The target was Phosrestin from Alphaproteobacteria.

Target sequence: MDYRVAFADQDWAPAFEGTARAKHVSRGGKTFRLLELTPASTHLDWCEAGHAGLVVEGEIEIEFDEAGPVRFAAGDALMIPDGAADRHRPRALSERALLFLIEDEKAN

Starting nanobody (VHH), numbered sequentially along the chain: QVQLVESGGGLVQAGGSLRLSCAASGFTLSDYSTAWFRRAPGKEREFVAAISRSGGRTFYTDSVKGRFTISRDHAKNTVSLQMNSLRPEDTAVYYCATTDDSENYYYWGQGTRVTVSA

Co-folded model of the target and the binder:
């Protein structure tokens, strides 16, 4: 078992209909994800999936449908519950924003 | 019950072709983006190809461009990966996964094994 989750050798996958990109590593029923956003990155639908994570680089704003916008900078953690009540959309406030996220997998 | 089931794997000689299929039950695949990932022995799962919810956009990792084609069949509730000009380095267990546009992949199949012999 390798305790290290290494993203360097992972290929970028598309995110946000190709306007962003992410790396994914699956272990123990969880996905460890690096998400890269730029000001051109757009998420058309509200996201209802919960996330726990950390802003690694840059600055983002997450618009929560009910709670309104919240800013996060590098070093800030985020904790968003699953569900429609906390649905949200992120955007980059810096030329590049990098987020580390841990999410539960829902497999067969 | 929500399930993704991959099929179509097997043993094939280099230069050959296989068609993988991902069938969903308990939900409609065209409501989600769908991707194929693969895991070679001793490696992490890595991205191969993705298709948007509408099927209008496709994405491929560089090593498979021009050889693999991802497609969607809404009527059958499936996504397929046509793999042509197979190489020994394509040997892996191939997984189908679905996600919303945030690319939070949280429905995964159990995988189908592909072995490409020299």
């Amino acid at each position: 078992m390798d305790y290290r989750v290494a993203f360097a050798d992972q290929d970028w996958a598309p995110a946000f209909e190709g306007t962003a990109r992410a790396k994914h590593v699956s272990r123990g029923g969880k996905t460890f994800r690096l998400l890269e956003l730029t000001p051109a990155s757009t998420h058309l639908d509200w996201c209802e999936a919960g996330h726990a994570g950390l802003v690694v680089e840059g600055e983002i704003e997450i618009e929560f449908d009910e709670a309104g916008p919240v800013r996060f900078a590098a070093g800030d953690a985020l904790m968003i519950p699953d569900g429609a009540a906390d649905r949200h959309r992120p955007r980059a406030l810096s030329e590049r924003a990098l987020l580390f996220l841990i999410e539960d997998e829902k497999a067969n | 019950q929500v399930q993704l089931v991959e099929s179509g794997g097997g043993l094939v000689q280099a230069g050959g072709s296989l068609r993988l299929s991902c069938a969903a039950s308990g939900f409609t695949l065209s409501d989600y983006s769908t991707a194929w990932f693969r895991r070679a022995p001793g490696k992490e799962r890595e991205f191969v190809a993705a298709i948007s919810r509408s099927g209008g956009r496709t994405f491929y990792t560089d090593s498979v461009k021009g050889r693999f084609t991802i497609s969607r069949d809404h009527a059958k509730n499936t996504v397929s990966l046509q793999m042509n000009s197979l190489r020994p380095e394509d040997t892996a267990v191939y997984y189908c996964a679905t996600t919303d546009d945030s690319e939070n992949y949280y429905y995964w199949g159990q995988g189908t094994r592909v072995t490409v012999s020299a």

All structures and binding effects described here were predicted computationally, and none is an experimental finding.

The first mutant changed R to K at position 57 and F to P at 59 in CDR2, and E to D at 103 in CDR3. R57 had hydrogen-bonded to the backbone of target E17, F59 had rested on target P14 and G18, and binder E103 had touched target A15. Here the substitutions lowered predicted binding. No reliable pose emerged, although losing the aromatic ring over P14 may have contributed.

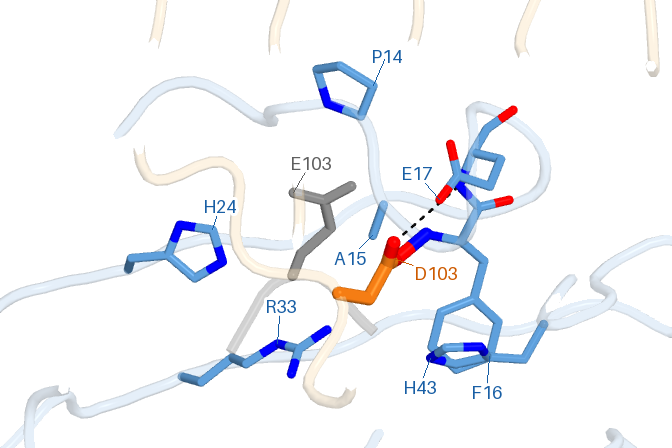
E to D at position 103 near target A15, F16 and E17, with the old side chain gray, the new one orange and target residues blue. The close-ups each come from a single predicted structure, whose polar contacts are dashed; a bond that most other predictions lack is treated as absent in the text.

The second mutant changed D to K at position 100, N to Y at 104 and Y to E at 106, all in CDR3. D100 had grazed target C47 and A49, while N104 and Y106 had contacted target E103 and K106, respectively. The prediction was a regression from the current lead, still the starting design. The binder could not be placed with confidence, leaving the cause open.

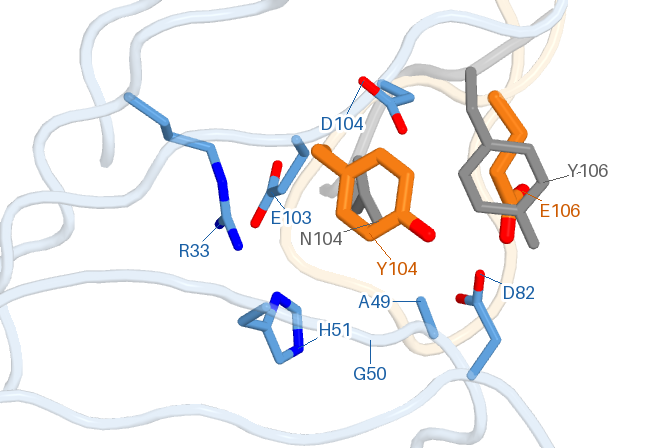
N to Y at position 104 and Y to E at 106, overlaid on the earlier pose near target R33, E103 and D104.

The third mutant changed R to Y at position 53, R to K at 57 and F to S at 59 in CDR2, and Y to H at 105 in CDR3. On the target, R53 had formed a salt bridge with D45, R57 had bonded to E17, F59 had covered P14 and G18, and Y105 had met H24. Predicted affinity worsened. The pose was uncertain, but removing a charge pair and aromatic surface was a plausible cost.

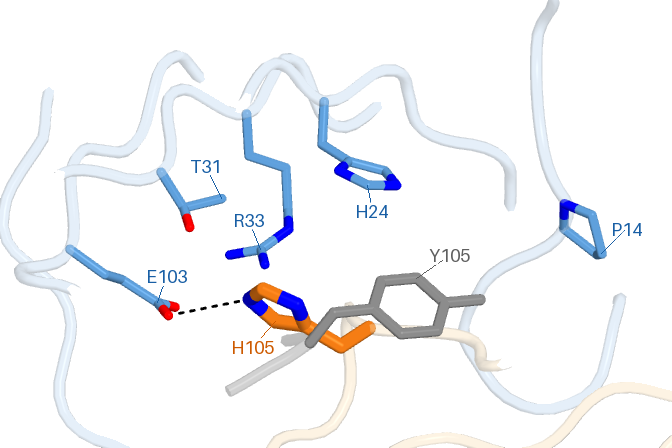
Y to H at position 105 near target P14, H24 and R33.

The fourth mutant changed N to D at position 104 and Y to V at 105, which had lain against target E103 and H24, respectively. The substitutions reduced modelled affinity. No dependable structure resulted; an added acid beside target E103 and a shorter side chain at H24 could each have been unfavorable.

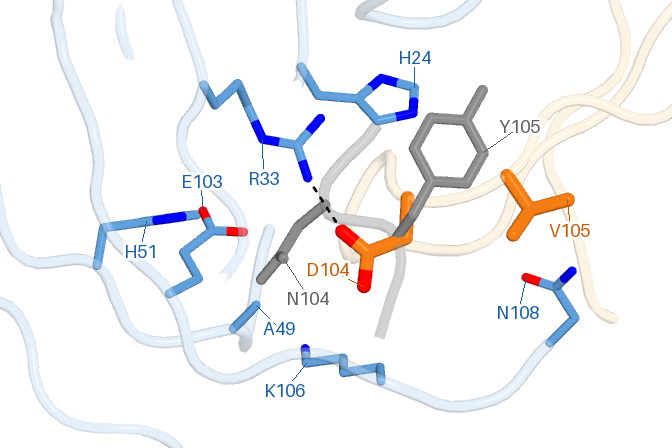
N to D at position 104 and Y to V at 105 near target H24, R33 and E103.

The fifth mutant changed S to M at position 52 in CDR2 and D to G at 101 in CDR3. S52 had only brushed target E17, and D101 had sat near the similarly charged target E17 and D45. Under this pair, predicted affinity moved sharply upward, and the mutant became the current lead. M52 packed against target P14 and E17, and the G101 backbone hydrogen-bonded to target H43. Binder Y106, W108 and Q110 gained contacts with target E105, K106 and N108, respectively. Added packing and relief of repulsion were both likely contributors.

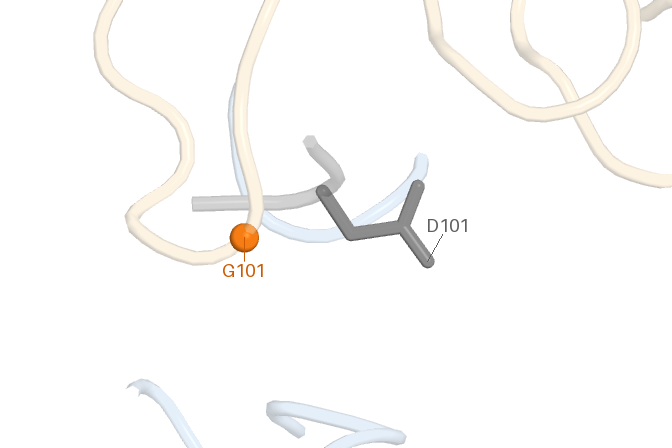
D to G at position 101, with the old binder overlaid on the new pose.

The sixth mutant changed S to K at position 54 in CDR2 and N to L at 104. S54 had made a backbone hydrogen bond to target E17, while N104 had touched target E103 and bonded to the backbone of target D104. Carrying both, the binder was predicted to interact far more weakly than the current lead. Without a trustworthy pose, the loss could not be assigned to either substitution.

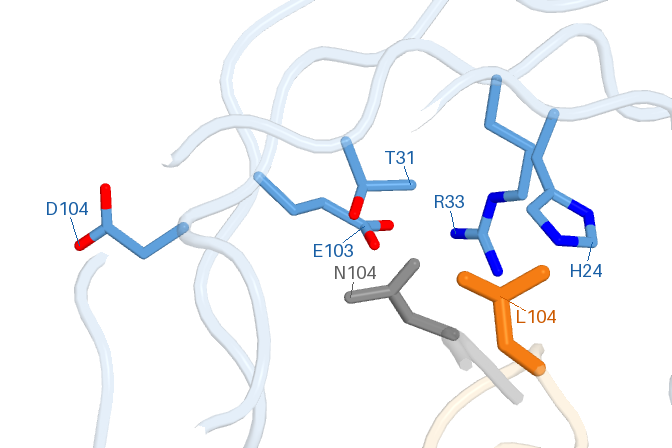
N to L at position 104 near target H24, R33, E103 and D104.

The seventh mutant changed M to G at position 52, G to N at 101 and S to N at 102. M52 had covered target P14 and E17, and the backbones of G101 and S102 had bonded to target H43 and R33. Here the substitutions lowered computed binding. G52 and N101 made only glancing contacts, N102 lay against target C47, and binder W108 lost its backbone bond to target K106. Reduced packing and lost backbone bonds probably outweighed the new contacts.

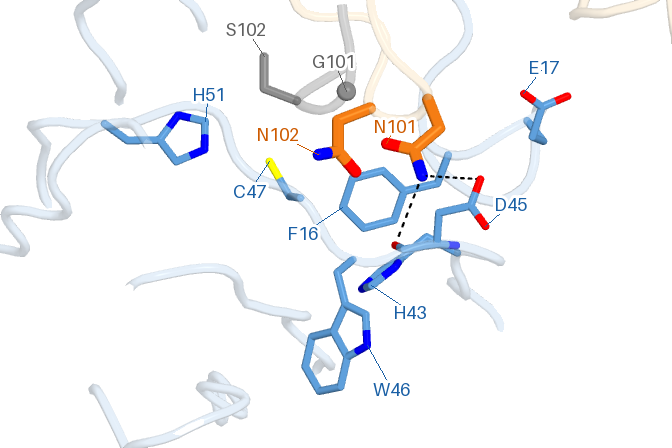
S to N at position 102 and G to N at 101 near target H43, D45, W46 and C47.

The eighth mutant changed G to D at position 101 and Y to E at 106. G101 had bonded to target H43, while Y106 had lain along target D104, E105 and K106, pairing backbones with K106. Modelled binding regressed from the current lead. D101 again sat beside target E17, and E106 formed a salt bridge with target K106 but lacked the tyrosine's wider contacts. The bridge apparently did not offset renewed repulsion and lost packing.

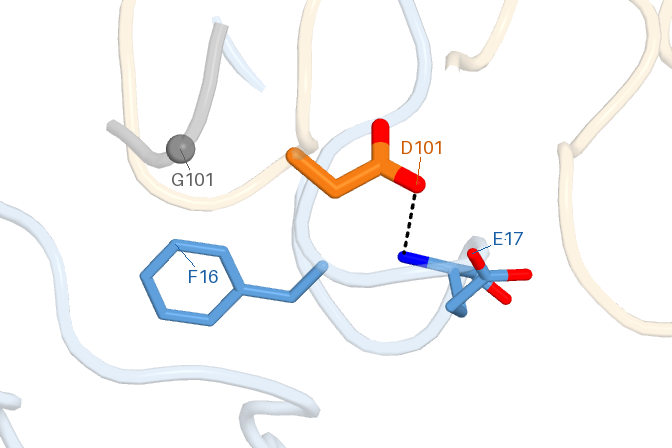
G to D at position 101 near target F16 and E17, with the old binder overlaid on the new pose.

The ninth mutant changed M to G at position 52, R to A at 53 and S to N at 102. On the target, M52 had contacted P14 and E17, R53 had formed salt bridges with E17 and D45, and S102 had bonded to R33. Predicted affinity worsened greatly. The complex was not reliably modelled, but alanine could not replace arginine's charge pairing, a likely part of the loss.

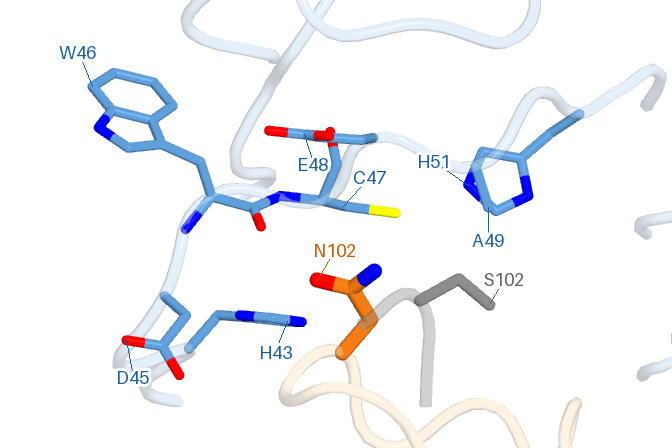
S to N at position 102 near target H43, D45 and C47.

The tenth mutant changed T to S at position 28 in CDR1, M to G at 52, T to D at 99 in CDR3 and N to I at 104. Neither threonine had made a persistent contact, whereas M52 had met target P14 and E17, and N104 target E103 and D104. The substitutions strongly reduced expected affinity. No clear binding mode emerged to explain the result.

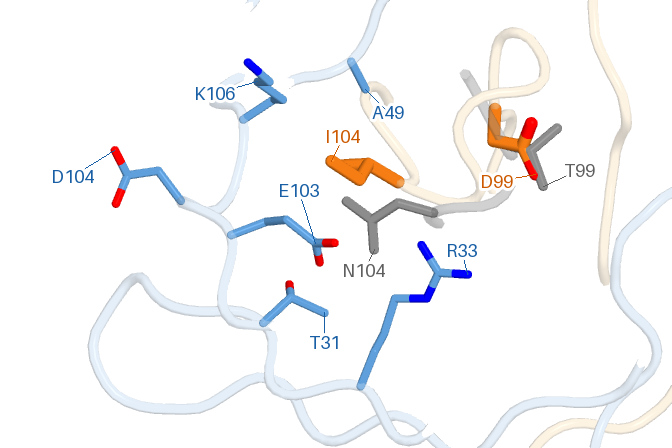
N to I at position 104 and T to D at 99 near target R33, E103 and K106.

The eleventh mutant changed S to K at position 33 in CDR1 and E to V at 103. S33 had hydrogen-bonded to target E17. Binder E103, although near that same acid, had packed against target F16 and H43 and bonded to the F16 backbone. Under this pair, computed affinity moved steeply downward. The pose was unresolved; lost hydrogen bonds may have mattered more than the seemingly better charge match.

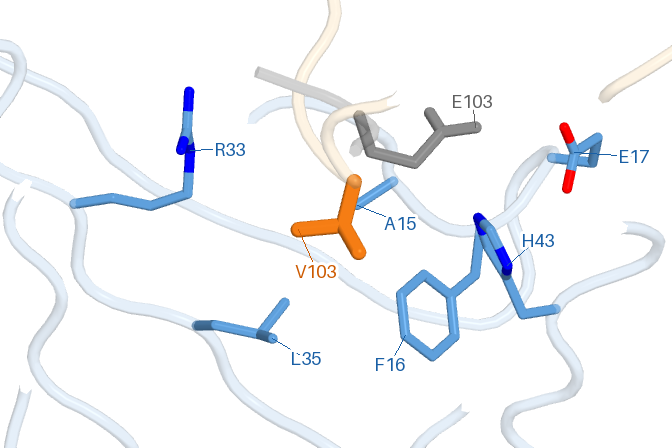
E to V at position 103 near target F16, E17 and H43.

The twelfth mutant changed M to S at position 52, G to D at 56 in CDR2, D to K at 100 and S to N at 102. M52 had covered target P14 and E17, G56 had lacked a stable partner, D100 had skimmed target A49, and S102 had bonded to target R33. Carrying these, the binder had a far weaker predicted interaction than the current lead. Its placement was uncertain, though losing the methionine packing was again a possible cause.

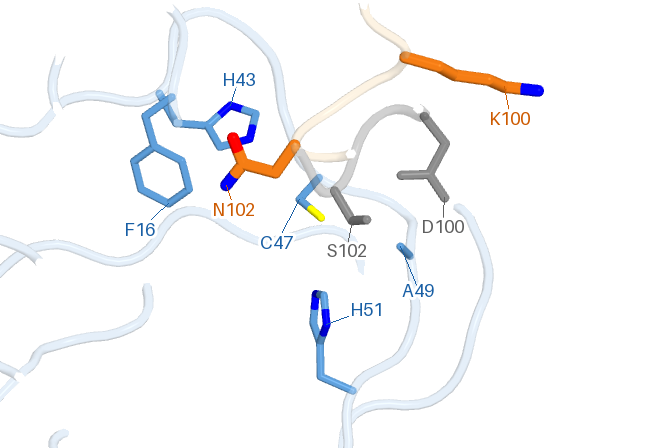
S to N at position 102 and D to K at 100 near target H43, C47 and A49.

The thirteenth mutant changed D to N at position 31 and S to E at 33 in CDR1, and D to Y at 100. D31 had made no lasting contact, S33 had bonded to target E17, and D100 had scarcely reached target A49. Here the substitutions raised predicted binding, and the mutant became the current lead. E33 hydrogen-bonded to the backbones of target F16 and E17 despite the neighboring negative charge, while N31 and Y100 had no consistent partners. Binder R53 gained a backbone bond to target E17, and N104 a bond to target H24. These bonds may explain the gain, but no substitution was isolated.

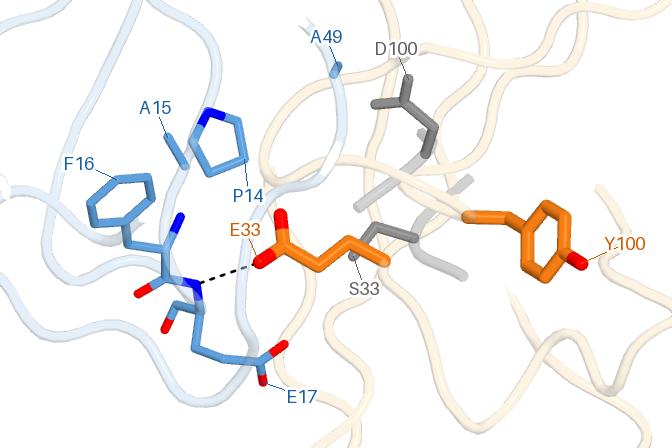
S to E at position 33 and D to Y at 100 near target F16, E17 and A49.

The fourteenth mutant changed E to D at position 33, S to K at 54, F to N at 59 and Y to L at 107 in CDR3. On the target, E33 had bonded to F16 and E17, S54 had bonded to E17, F59 had covered P14 and G18, and Y107 had touched K106. The prediction was a large regression from the current lead. No credible pose was obtained; aspartate's shorter reach and the loss of aromatic rings were possible factors.

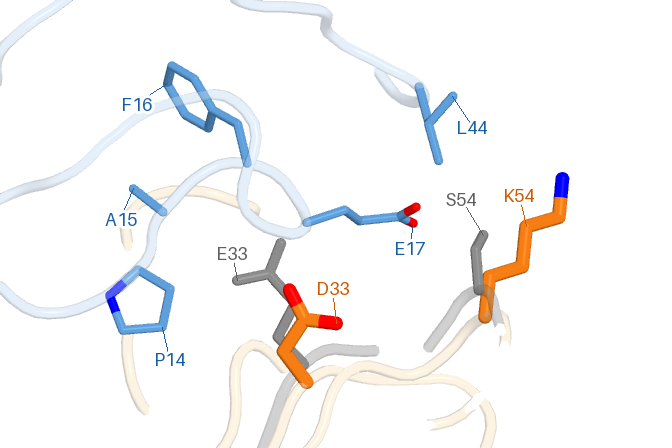
E to D at position 33 and S to K at 54 near target F16, E17 and L44.

The fifteenth mutant changed A to Y at position 50 in CDR2, R to Y at 53 and Y to E at 106. A50 had sat against target P14, R53 had engaged target E17, L44 and D45, and Y106 had contacted target A49, D104 and K106. Modelled affinity worsened markedly. With no reliable structure, crowding at P14 and the loss of the arginine's salt bridges remained tentative explanations.

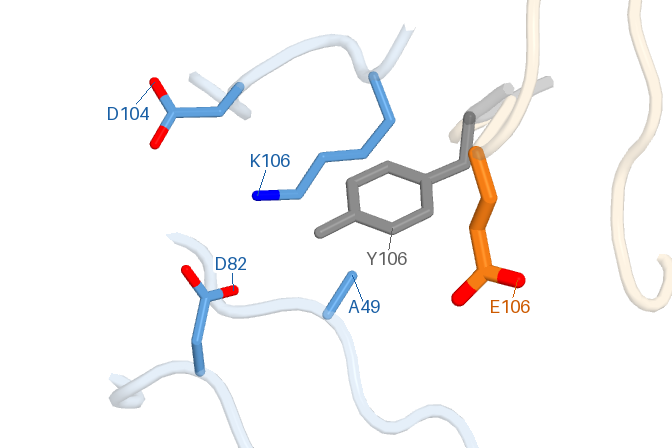
Y to E at position 106, overlaid on the earlier pose near target A49, D104 and K106.

The sixteenth mutant changed S to D at position 54, N to P at 104 and Y to T at 107. S54 had bonded to target E17, N104 had engaged target H24, R33 and E103, and Y107 had leaned on target K106. The substitutions greatly reduced predicted affinity. D54 placed an acid beside target E17, and T107 only grazed target N108. P104 contacted target A15 and R33 but lacked the asparagine's bonds to target H24 and E103. Repulsion and lost contacts probably acted together.

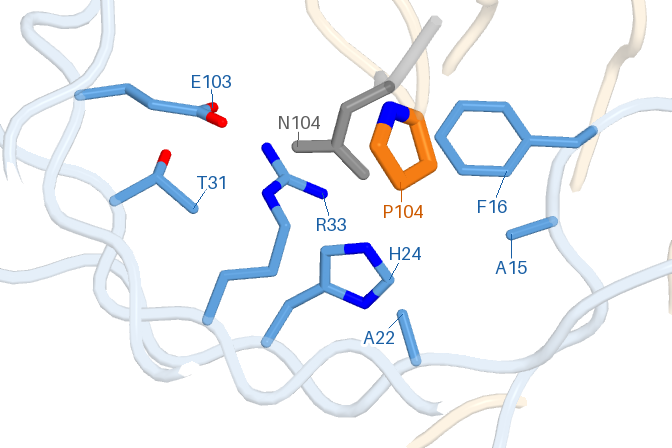
N to P at position 104 near target A15, H24 and R33.

The seventeenth mutant changed Y to R at position 32 in CDR1, R to S at 57, N to L at 104 and Y to R at 106. Y32 had lacked a regular contact, and R57 had brushed target E17 and G18. N104 had met target H24, R33 and E103, and Y106 target A49, D104 and K106. Carrying these, the binder was predicted to interact far more strongly than the current lead, which it replaced.

The pose shifted, and L104 settled against target A15, F16, H24 and R33. R106 packed against target K106 despite their like charges and bonded to the backbone of target A107, while R32 and S57 made no sustained contact. Binder S102 gained bonds to the backbones of target D45 and W46, although binder R45 lost a salt bridge with target E105. Leucine's nonpolar packing plausibly helped, but the same substitution had appeared in the much poorer sixth mutant, so any benefit either depended on its surroundings or had been masked there by lysine at position 54.

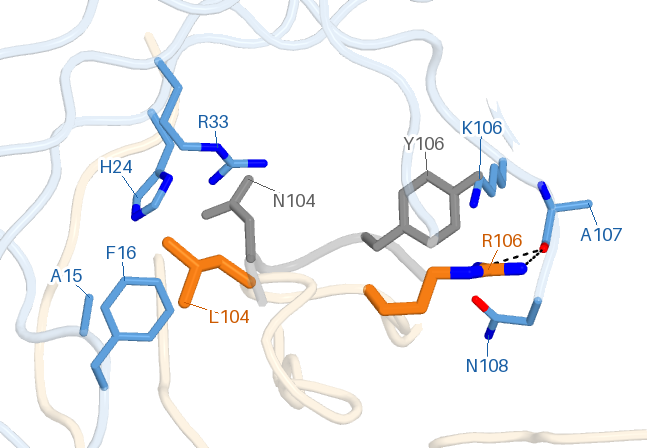
N to L at position 104 and Y to R at 106 near target A15, F16, H24, R33, K106 and A107.

This mutant was the best design overall, with a confidently modelled interface and far better predicted binding than the start. It carried forward the substitutions of the fifth, thirteenth and seventeenth mutants, giving N31, R32, E33, M52, S57, Y100, G101, L104 and R106.

Final sequence: QVQLVESGGGLVQAGGSLRLSCAASGFTLSNRETAWFRRAPGKEREFVAAIMRSGGSTFYTDSVKGRFTISRDHAKNTVSLQMNSLRPEDTAVYYCATTYGSELYRYWGQGTRVTVSA

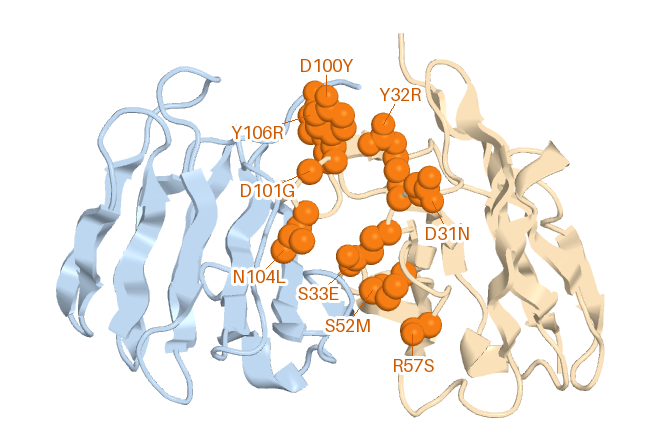
The whole final complex, with the target pale blue, the binder pale orange and side chains that differ from the start as orange spheres.

Taken together, the predictions favored nonpolar cover over target P14, supplied by binder F47, a small A50, M52 and F59. At the acidic target residues E17 and D45, they favored arginine at position 53, a small neutral serine at 54 and glycine at 101. In CDR3 they favored S102 bonding to the target backbone at D45 and W46, E103 pairing with target K106, and a hydrophobic L104 and aromatic Y105 around target H24. Binder R106, Y107 and W108 held the target's C-terminal residues, while in the framework F37 met target H24 and E44 formed a salt bridge with target R27.

The predictions disfavored mutants that shrank M52 or F59, removed the charge at 53, put a charged residue at 54, or placed an acid at 101 or 106. Charge alone was a poor guide, since the best design held E33 beside target E17 and R106 beside target K106. Because every mutant combined substitutions, these preferences remained inferences, but they pointed toward preserving packing and backbone hydrogen bonds and against trading them for an apparent charge match.